# Antibody Fv variants against a Sphingomonas DUF6894 protein

The target was a DUF6894 domain-containing protein from Sphingomonas.

Target sequence: MPRYFFDTDNHTHDGDNEGTDLADDDEARVQAIIFAGDYLRDHPGIVSAGNRFSVSVRDARDTILLTVVVTVEDPREPGE

Starting Fv, numbered sequentially along each chain: VH: QITLKESGPTLVKPTQTLTLTCTVSGFDLSLYIIHWIRQPPGKALEWLGVIGRLDKTFYNAAFMSRLTITKDNSKNQVVLTMNNMDPVDTATYYCARLAFNINQWDYWGQGTLVTVSS VL: DIQMTQSPSSLSASVGDRVTITCKASQDIDTYLAWYQQKPGKAPKLLIYDADSLYTGVPDRFSGSGYGTDFTFTISSLQPEDIATYFCQQNEDSPRTFGQGTKLEIK

Modelled complex:
Amino acid sequence: MPRYFFDTDNHTHDGDNEGTDLADDDEARVQAIIFAGDYLRDHPGIVSAGNRFSVSVRDARDTILLTVVVTVEDPREPGE
Amino acid sequence: QITLKESGPTLVKPTQTLTLTCTVSGFDLSLYIIHWIRQPPGKALEWLGVIGRLDKTFYNAAFMSRLTITKDNSKNQVVLTMNNMDPVDTATYYCARLAFNINQWDYWGQGTLVTVSS
Amino acid sequence: DIQMTQSPSSLSASVGDRVTITCKASQDIDTYLAWYQQKPGKAPKLLIYDADSLYTGVPDRFSGSGYGTDFTFTISSLQPEDIATYFCQQNEDSPRTFGQGTKLEIK
């Protein structure tokens, strides 16, 4: 059963060292989405216009398999 | 008040099929991963298998040919089916919920003893 | 499969005693080891995960240590409610496997 590791982007080098045993990459994607939602609820100020928050999923070989990215866009902001 | 409860027959004859139902309450089954574990009397626990949120299963190779796990999120139920039961399969059967941050089971059912005898 | 050998198989101690239980893995499992408590007729309860991390709500008299193949579980001061069977579980590789348990009794 594959093990997946979930890392938030942050200013420290805090990686997920425990991991979670999940059935496949699709389960890992679902877990990353749930993780991101829970994290944002607990830290609502982490994302604003002009920055982003992400959760990266690694396998046991440290290969990054996918990244969930959350952004807030203000359509009144010029410069795109 | 998160609960899991195993239900089904407590006595099964050799060669028969066992069907156990894990009924959950206090959490959304569609968001969690459920494992099945058993404990023969006086022996170590044995991991049987798991069903994920997208219904993919993973089984212990020792039981893989006889074991099926399914679930119905609308009924809050996870079902274990084990074919061709033998007296060595006499055990207490548990369902358990995976806690993602720690990769361990945070909630277990009370267990149900299944005796396989003639 | 990774074999978990637990010792002692049973032990008797007095309230207030320090109790130590060990698990040995048949191969390197890093820190991927948990300790569970199981009272008669009840489901297991998680005490310690990742070898030394105390699960939420577990009293701090319980602790774990170890890395690789040799792991130790300790109750610093035994309480009457600690009568149970204790077992380790490895989650380095599938299938997850368990120690046979240590039955703890109070004299």

Every structure and outcome here came from computational prediction, and none was measured in an assay.

## The CDR3 loops and heavy CDR1

Step 1 evaluated heavy F100->Y, and the result was a looser predicted binder than the starting design, which remained the incumbent. In CDR-H3, the phenylalanine had packed against target T20 and Q31, with its backbone hydrogen-bonded to T20. The tyrosine variant could not be placed reliably, so a poor fit for the added hydroxyl was only an inference.

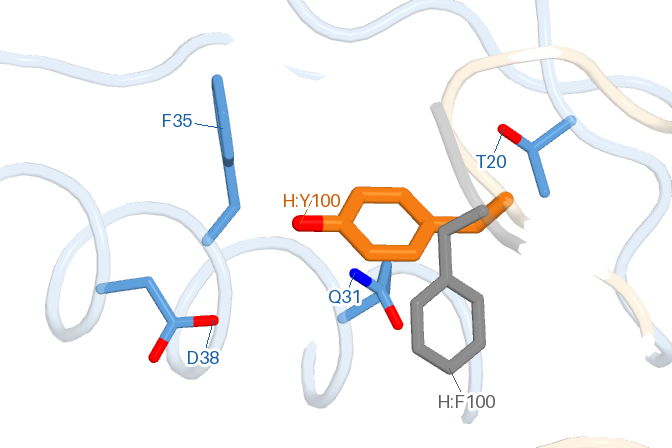
Heavy F100->Y beside target T20, Q31, F35 and D38, with the old side chain in gray, the new one in orange and target residues in blue. Throughout, dashed lines are the polar contacts of just the one model drawn; only those that persist from model to model count as bonds in the text.

Step 2, heavy N103->P, had a strongly unfavorable effect on predicted binding. This CDR-H3 asparagine had lain against target G19 and T20 and hydrogen-bonded to both the backbone and side chain of target D21. Proline lacks hydrogen-bond donors and restricts the loop, either of which might have mattered, but its modelled pose was too uncertain to tell.

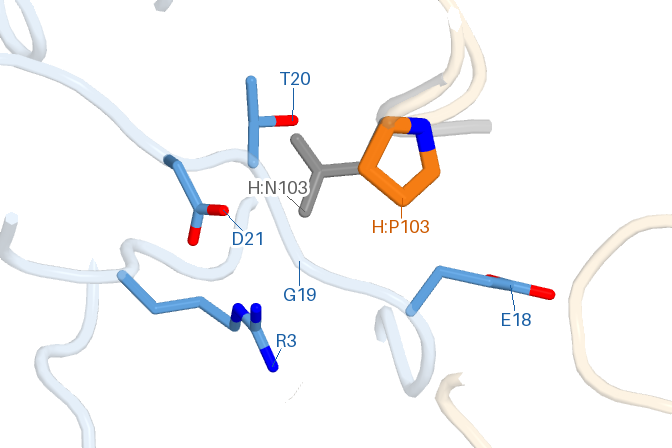
Heavy N103->P, laid onto the incumbent's pose, with target R3 and E18 to D21.

In step 3, the model indicated that heavy L31->M left the interface about as strong as before. In CDR-H1, leucine had only grazed target I34, whereas methionine packed against it. The closer hydrophobic contact brought no evident benefit, and leucine stayed.

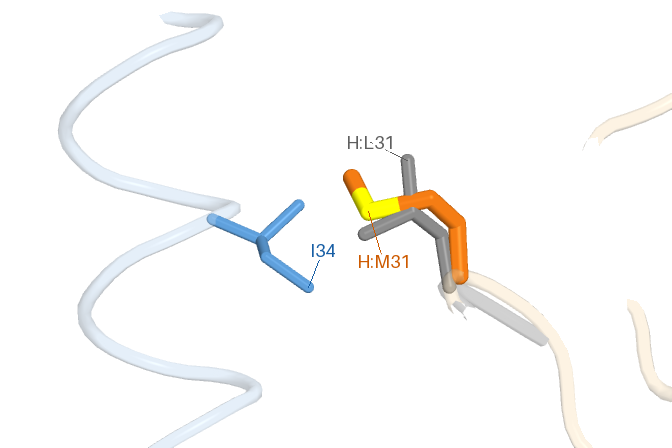
Heavy L31->M beside target I34.

Step 4 tested light N91->D, giving a binder predicted to be about as tight as the incumbent. This CDR-L3 position kept its backbone hydrogen bond to target R3 and added a salt bridge to it. The new negative charge also sat near target D21, so attraction and repulsion may have cancelled. The edit was not kept.

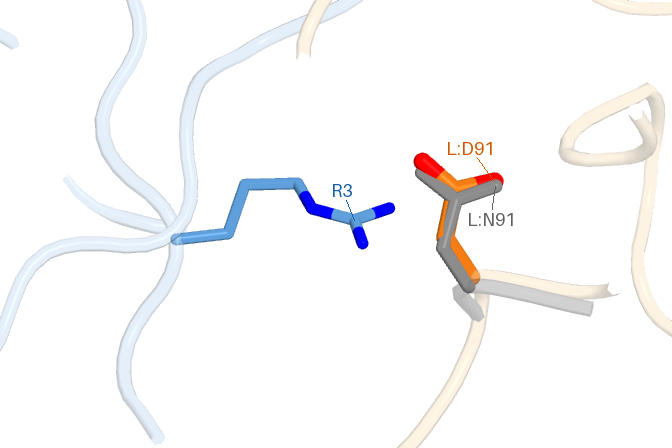
Light N91->D beside target R3.

## Heavy CDR2 and the flanks of heavy CDR3

For step 5, heavy R53->L, the computed effect on binding was favorable, and the variant became the incumbent. In CDR-H2, arginine had made a salt bridge with target E27 and hydrogen bonds to the E27 backbone and to target Q31. Leucine gave these up but retained the bond from its own backbone to E27 and the packing on target V30, Q31 and I34. This largely nonpolar helix face probably suited a compact hydrophobic residue better than a long, charged one that is costly to remove from water.

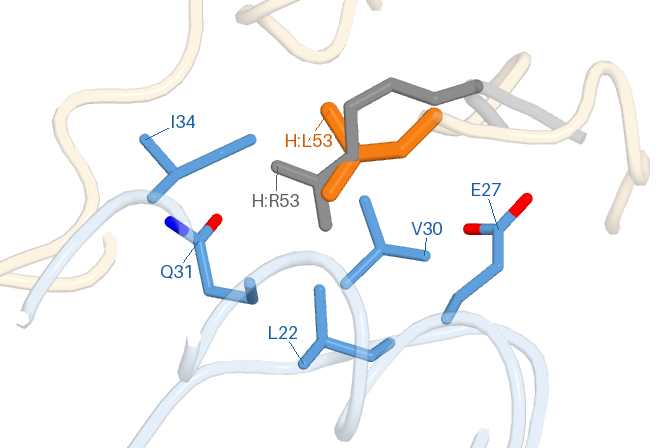
Heavy R53->L with target L22, E27, V30, Q31 and I34.

According to the model, heavy L98->R in step 6 greatly weakened the interface, and it was dropped. The CDR-H3 leucine had made only slight contact with target T20 and D21, and the arginine variant yielded no dependable pose. Those contacts did not explain so large a loss, though there may have been no room for a long, charged side chain.

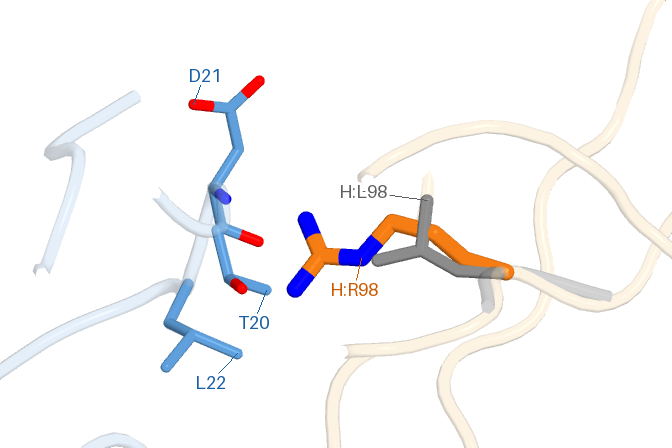
Heavy L98->R, laid onto the incumbent's pose, with target T20, D21 and L22.

Step 7 examined heavy F58->V, which produced a tighter predicted binder and was carried forward. Phenylalanine at this CDR-H2 position had rested on target M1 alone, while valine contacted both M1 and A23. Removing the bulky ring may have let the two surfaces settle closer together.

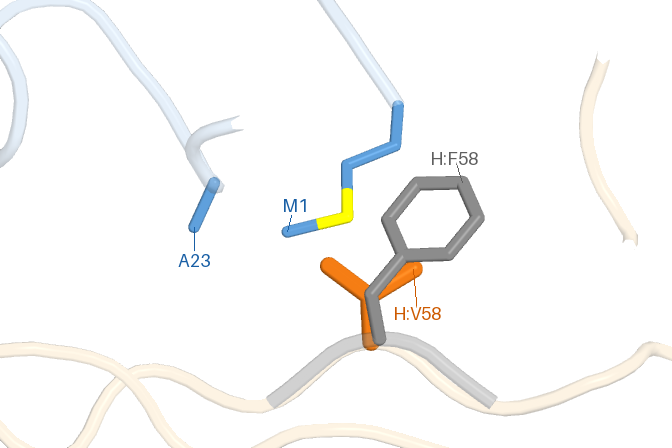
Heavy F58->V with target M1 and A23.

Step 8, heavy N103->T, was computed to be highly unfavorable for binding, so asparagine stayed. It had packed along target G19, T20 and D21 and hydrogen-bonded to the backbone and side chain of D21. The threonine variant had no trustworthy placement. Together with the proline result, this suggested that the site depended on the reach and geometry of the asparagine amide, which a shorter polar group could not supply.

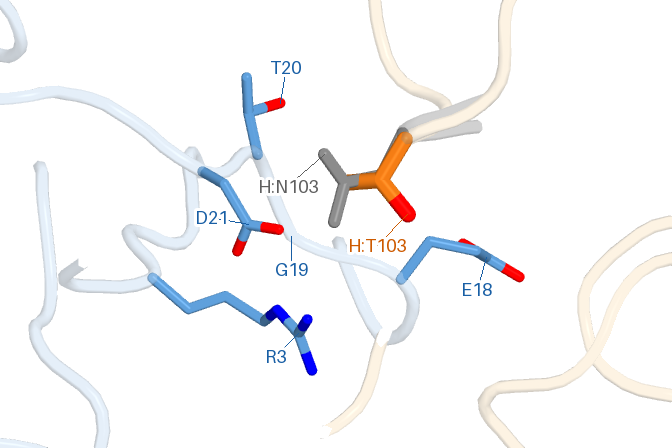
Heavy N103->T, laid onto the incumbent's pose, with target R3 and E18 to D21.

In step 9, heavy L54->K weakened the modelled interface and was set aside. The CDR-H2 leucine had covered target D26, E27 and V30, with a hydrogen bond from its backbone to E27. Lysine kept only the V30 contact. Heavy K56 also lost its packing and backbone hydrogen bond to target E27, although heavy L53 gained packing there. Despite the acidic residues nearby, a positive charge apparently could not replace leucine's fit against the helix.

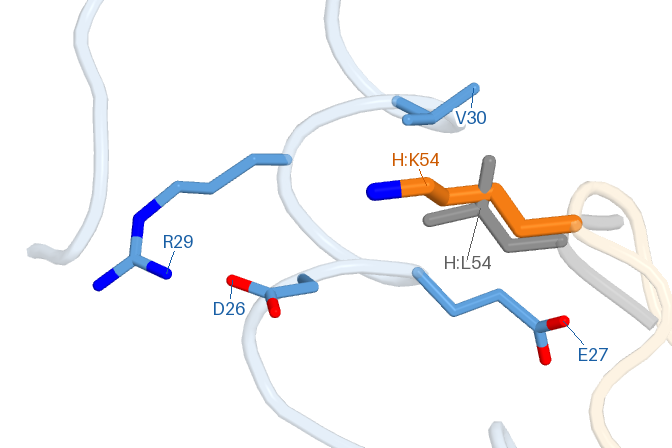
Heavy L54->K with target D26, E27, R29 and V30.

Step 10 assessed heavy V58->P, and the variant was expected to bind about as tightly as the incumbent. Proline, another small nonpolar residue, preserved the contacts with target M1 and A23. Nearby, heavy W47 gained packing on target M1, while heavy K56 gained packing on target A23 and lost a salt bridge to target D26. These shifts seemed to balance, and valine was retained.

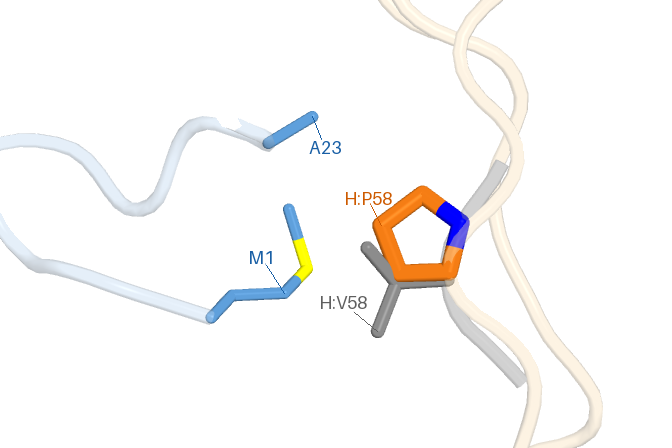
Heavy V58->P with target M1 and A23.

## Contacts around the target's N-terminal strand and nearby loop

Step 11, light E92->Y, was neutral for predicted binding and was not adopted. Both residues merely brushed target R3 from CDR-L3. The position was probably too peripheral for the exchange of a charge for a ring to matter.

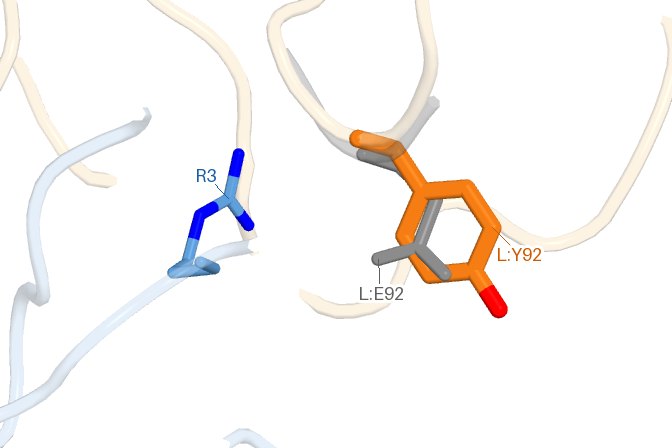
Light E92->Y beside target R3.

The model found that heavy N101->R, in step 12, strengthened the interface, making this variant the incumbent. The CDR-H3 asparagine had scarcely reached target D16 and E18. Arginine formed a salt bridge with target D14, hydrogen-bonded to the backbones of target F6 and G15, and packed against target D16 and F35. Its own backbone bonded to target T20. Elsewhere, heavy K56 gained packing on target A23 and lost its backbone bond to target E27. The improvement plausibly came from a side chain long enough to bring a positive charge and hydrogen-bond donors into this acidic loop.

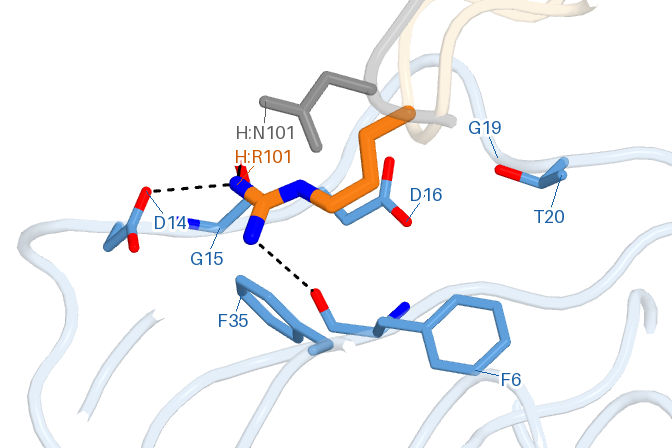
Heavy N101->R with target F6, D14, G15, D16, T20 and F35.

Step 13 evaluated heavy F100->L, yielding a looser predicted binder than the incumbent, which stood. By then the phenylalanine lay against target F6, T20, Q31 and F35, and leucine touched the same residues. The contacts alone therefore did not explain the loss, but a flat ring may have fitted the two target phenylalanines better than a branched aliphatic chain.

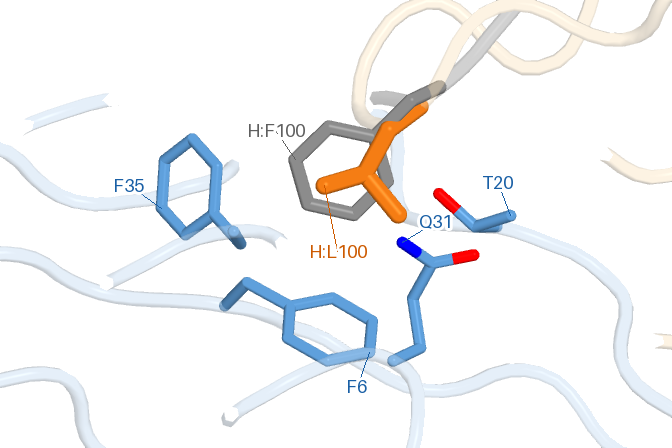
Heavy F100->L with target F6, T20, Q31 and F35.

For step 14, light Y32->F, the computed effect on binding was neutral. Either ring at this CDR-L1 position leaned on target R3, suggesting that the hydroxyl contributed little in this design. Tyrosine remained.

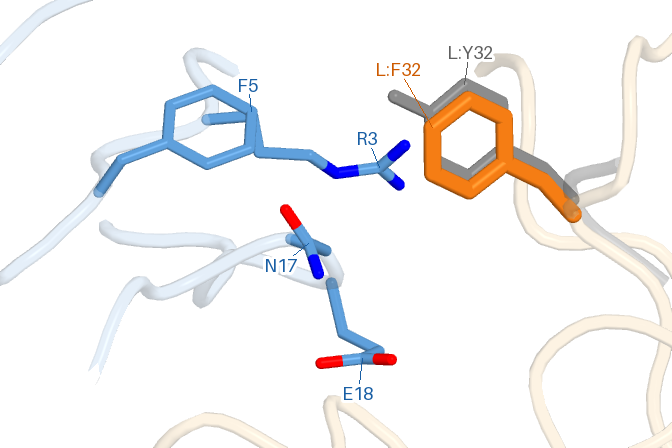
Light Y32->F with target R3, F5, N17 and E18.

In step 15, heavy V58->M left the modelled strength of the interface essentially unchanged, and valine stayed. Methionine held the contact with target M1 but lost the one with target A23. Touching A23 was thus unlikely to be the whole reason for valine's earlier advantage. Relief from the rigid aromatic bulk better fitted the similar results for valine, proline and methionine.

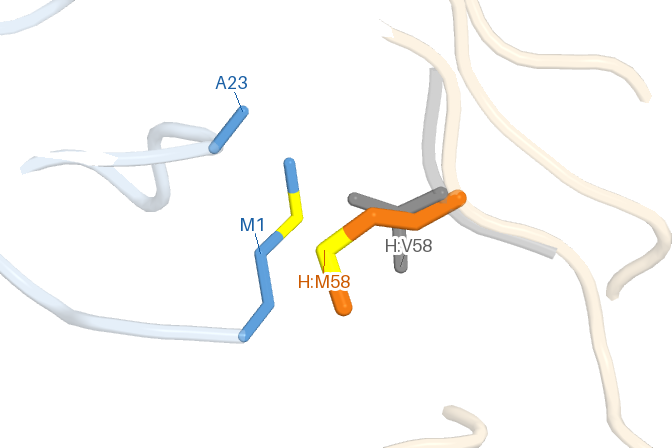
Heavy V58->M with target M1 and A23.

Step 16 tested heavy F100->M, which was predicted to bind less tightly than the incumbent and was not kept. Methionine still contacted target F6, T20, Q31 and F35, while heavy R101 gained packing on target F6 and heavy V58 lost it on target A23. With tyrosine and leucine also disfavored, the site appeared to prefer an aromatic ring without a polar tip.

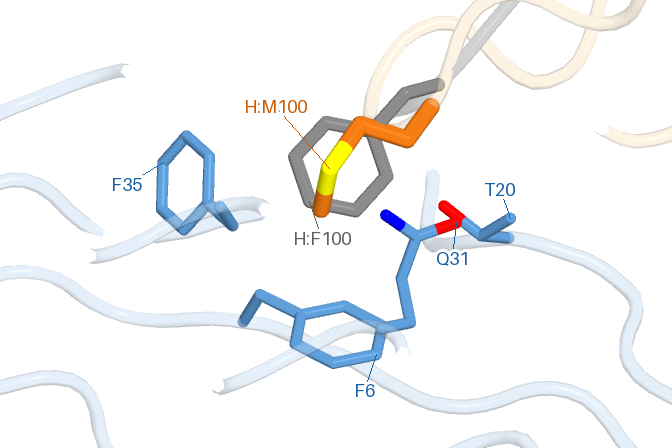
Heavy F100->M with target F6, T20, Q31 and F35.

Step 17, light S94->G, had a neutral effect on predicted binding, leaving the incumbent in place. The CDR-L3 serine had made glancing contact with target M1, and glycine made no consistent contact at all. There was probably little interaction to lose.

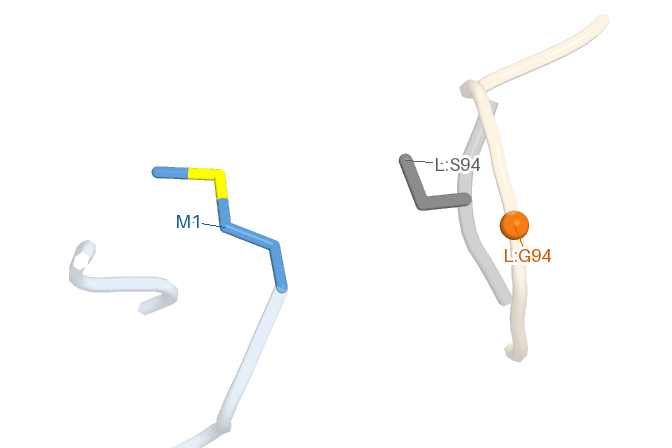
Light S94->G beside target M1.

## The whole interface

The best design overall was the step 12 variant, carrying heavy R53->L + heavy F58->V + heavy N101->R. Its predicted binding was far better than that of the starting design, and its interface was modelled with confidence.

Final Fv: VH: QITLKESGPTLVKPTQTLTLTCTVSGFDLSLYIIHWIRQPPGKALEWLGVIGLLDKTVYNAAFMSRLTITKDNSKNQVVLTMNNMDPVDTATYYCARLAFRINQWDYWGQGTLVTVSS VL: DIQMTQSPSSLSASVGDRVTITCKASQDIDTYLAWYQQKPGKAPKLLIYDADSLYTGVPDRFSGSGYGTDFTFTISSLQPEDIATYFCQQNEDSPRTFGQGTKLEIK

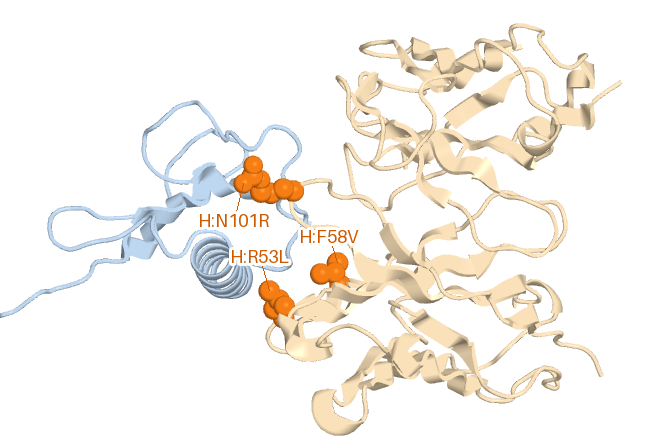
The final complex, with the target in pale blue, the binder in pale orange and heavy L53, V58 and R101 as orange spheres.

The predictions favored an interface carried mainly by two heavy-chain loops. In CDR-H3, they preferred phenylalanine at heavy 100 against target F6 and F35, arginine at heavy 101 reaching target D14 and the nearby backbone, and asparagine at heavy 103 bonding to target D21. In CDR-H2, they preferred leucines at heavy 53 and 54 against the helix around target V30, and a nonaromatic hydrophobic residue at heavy 58 beside target M1.

Salt bridges from heavy K56 to target D24 and D26, and from light R96 to target D21, were present in the model, but neither position was edited. The edits tried at heavy 31 and light 32, 91, 92 and 94 made little predicted difference.

The predictions argued against long, positively charged residues at heavy 53, 54 and 98, even with acidic target residues close by. They also disfavored phenylalanine at heavy 58, proline or threonine at heavy 103, and tyrosine, leucine or methionine at heavy 100.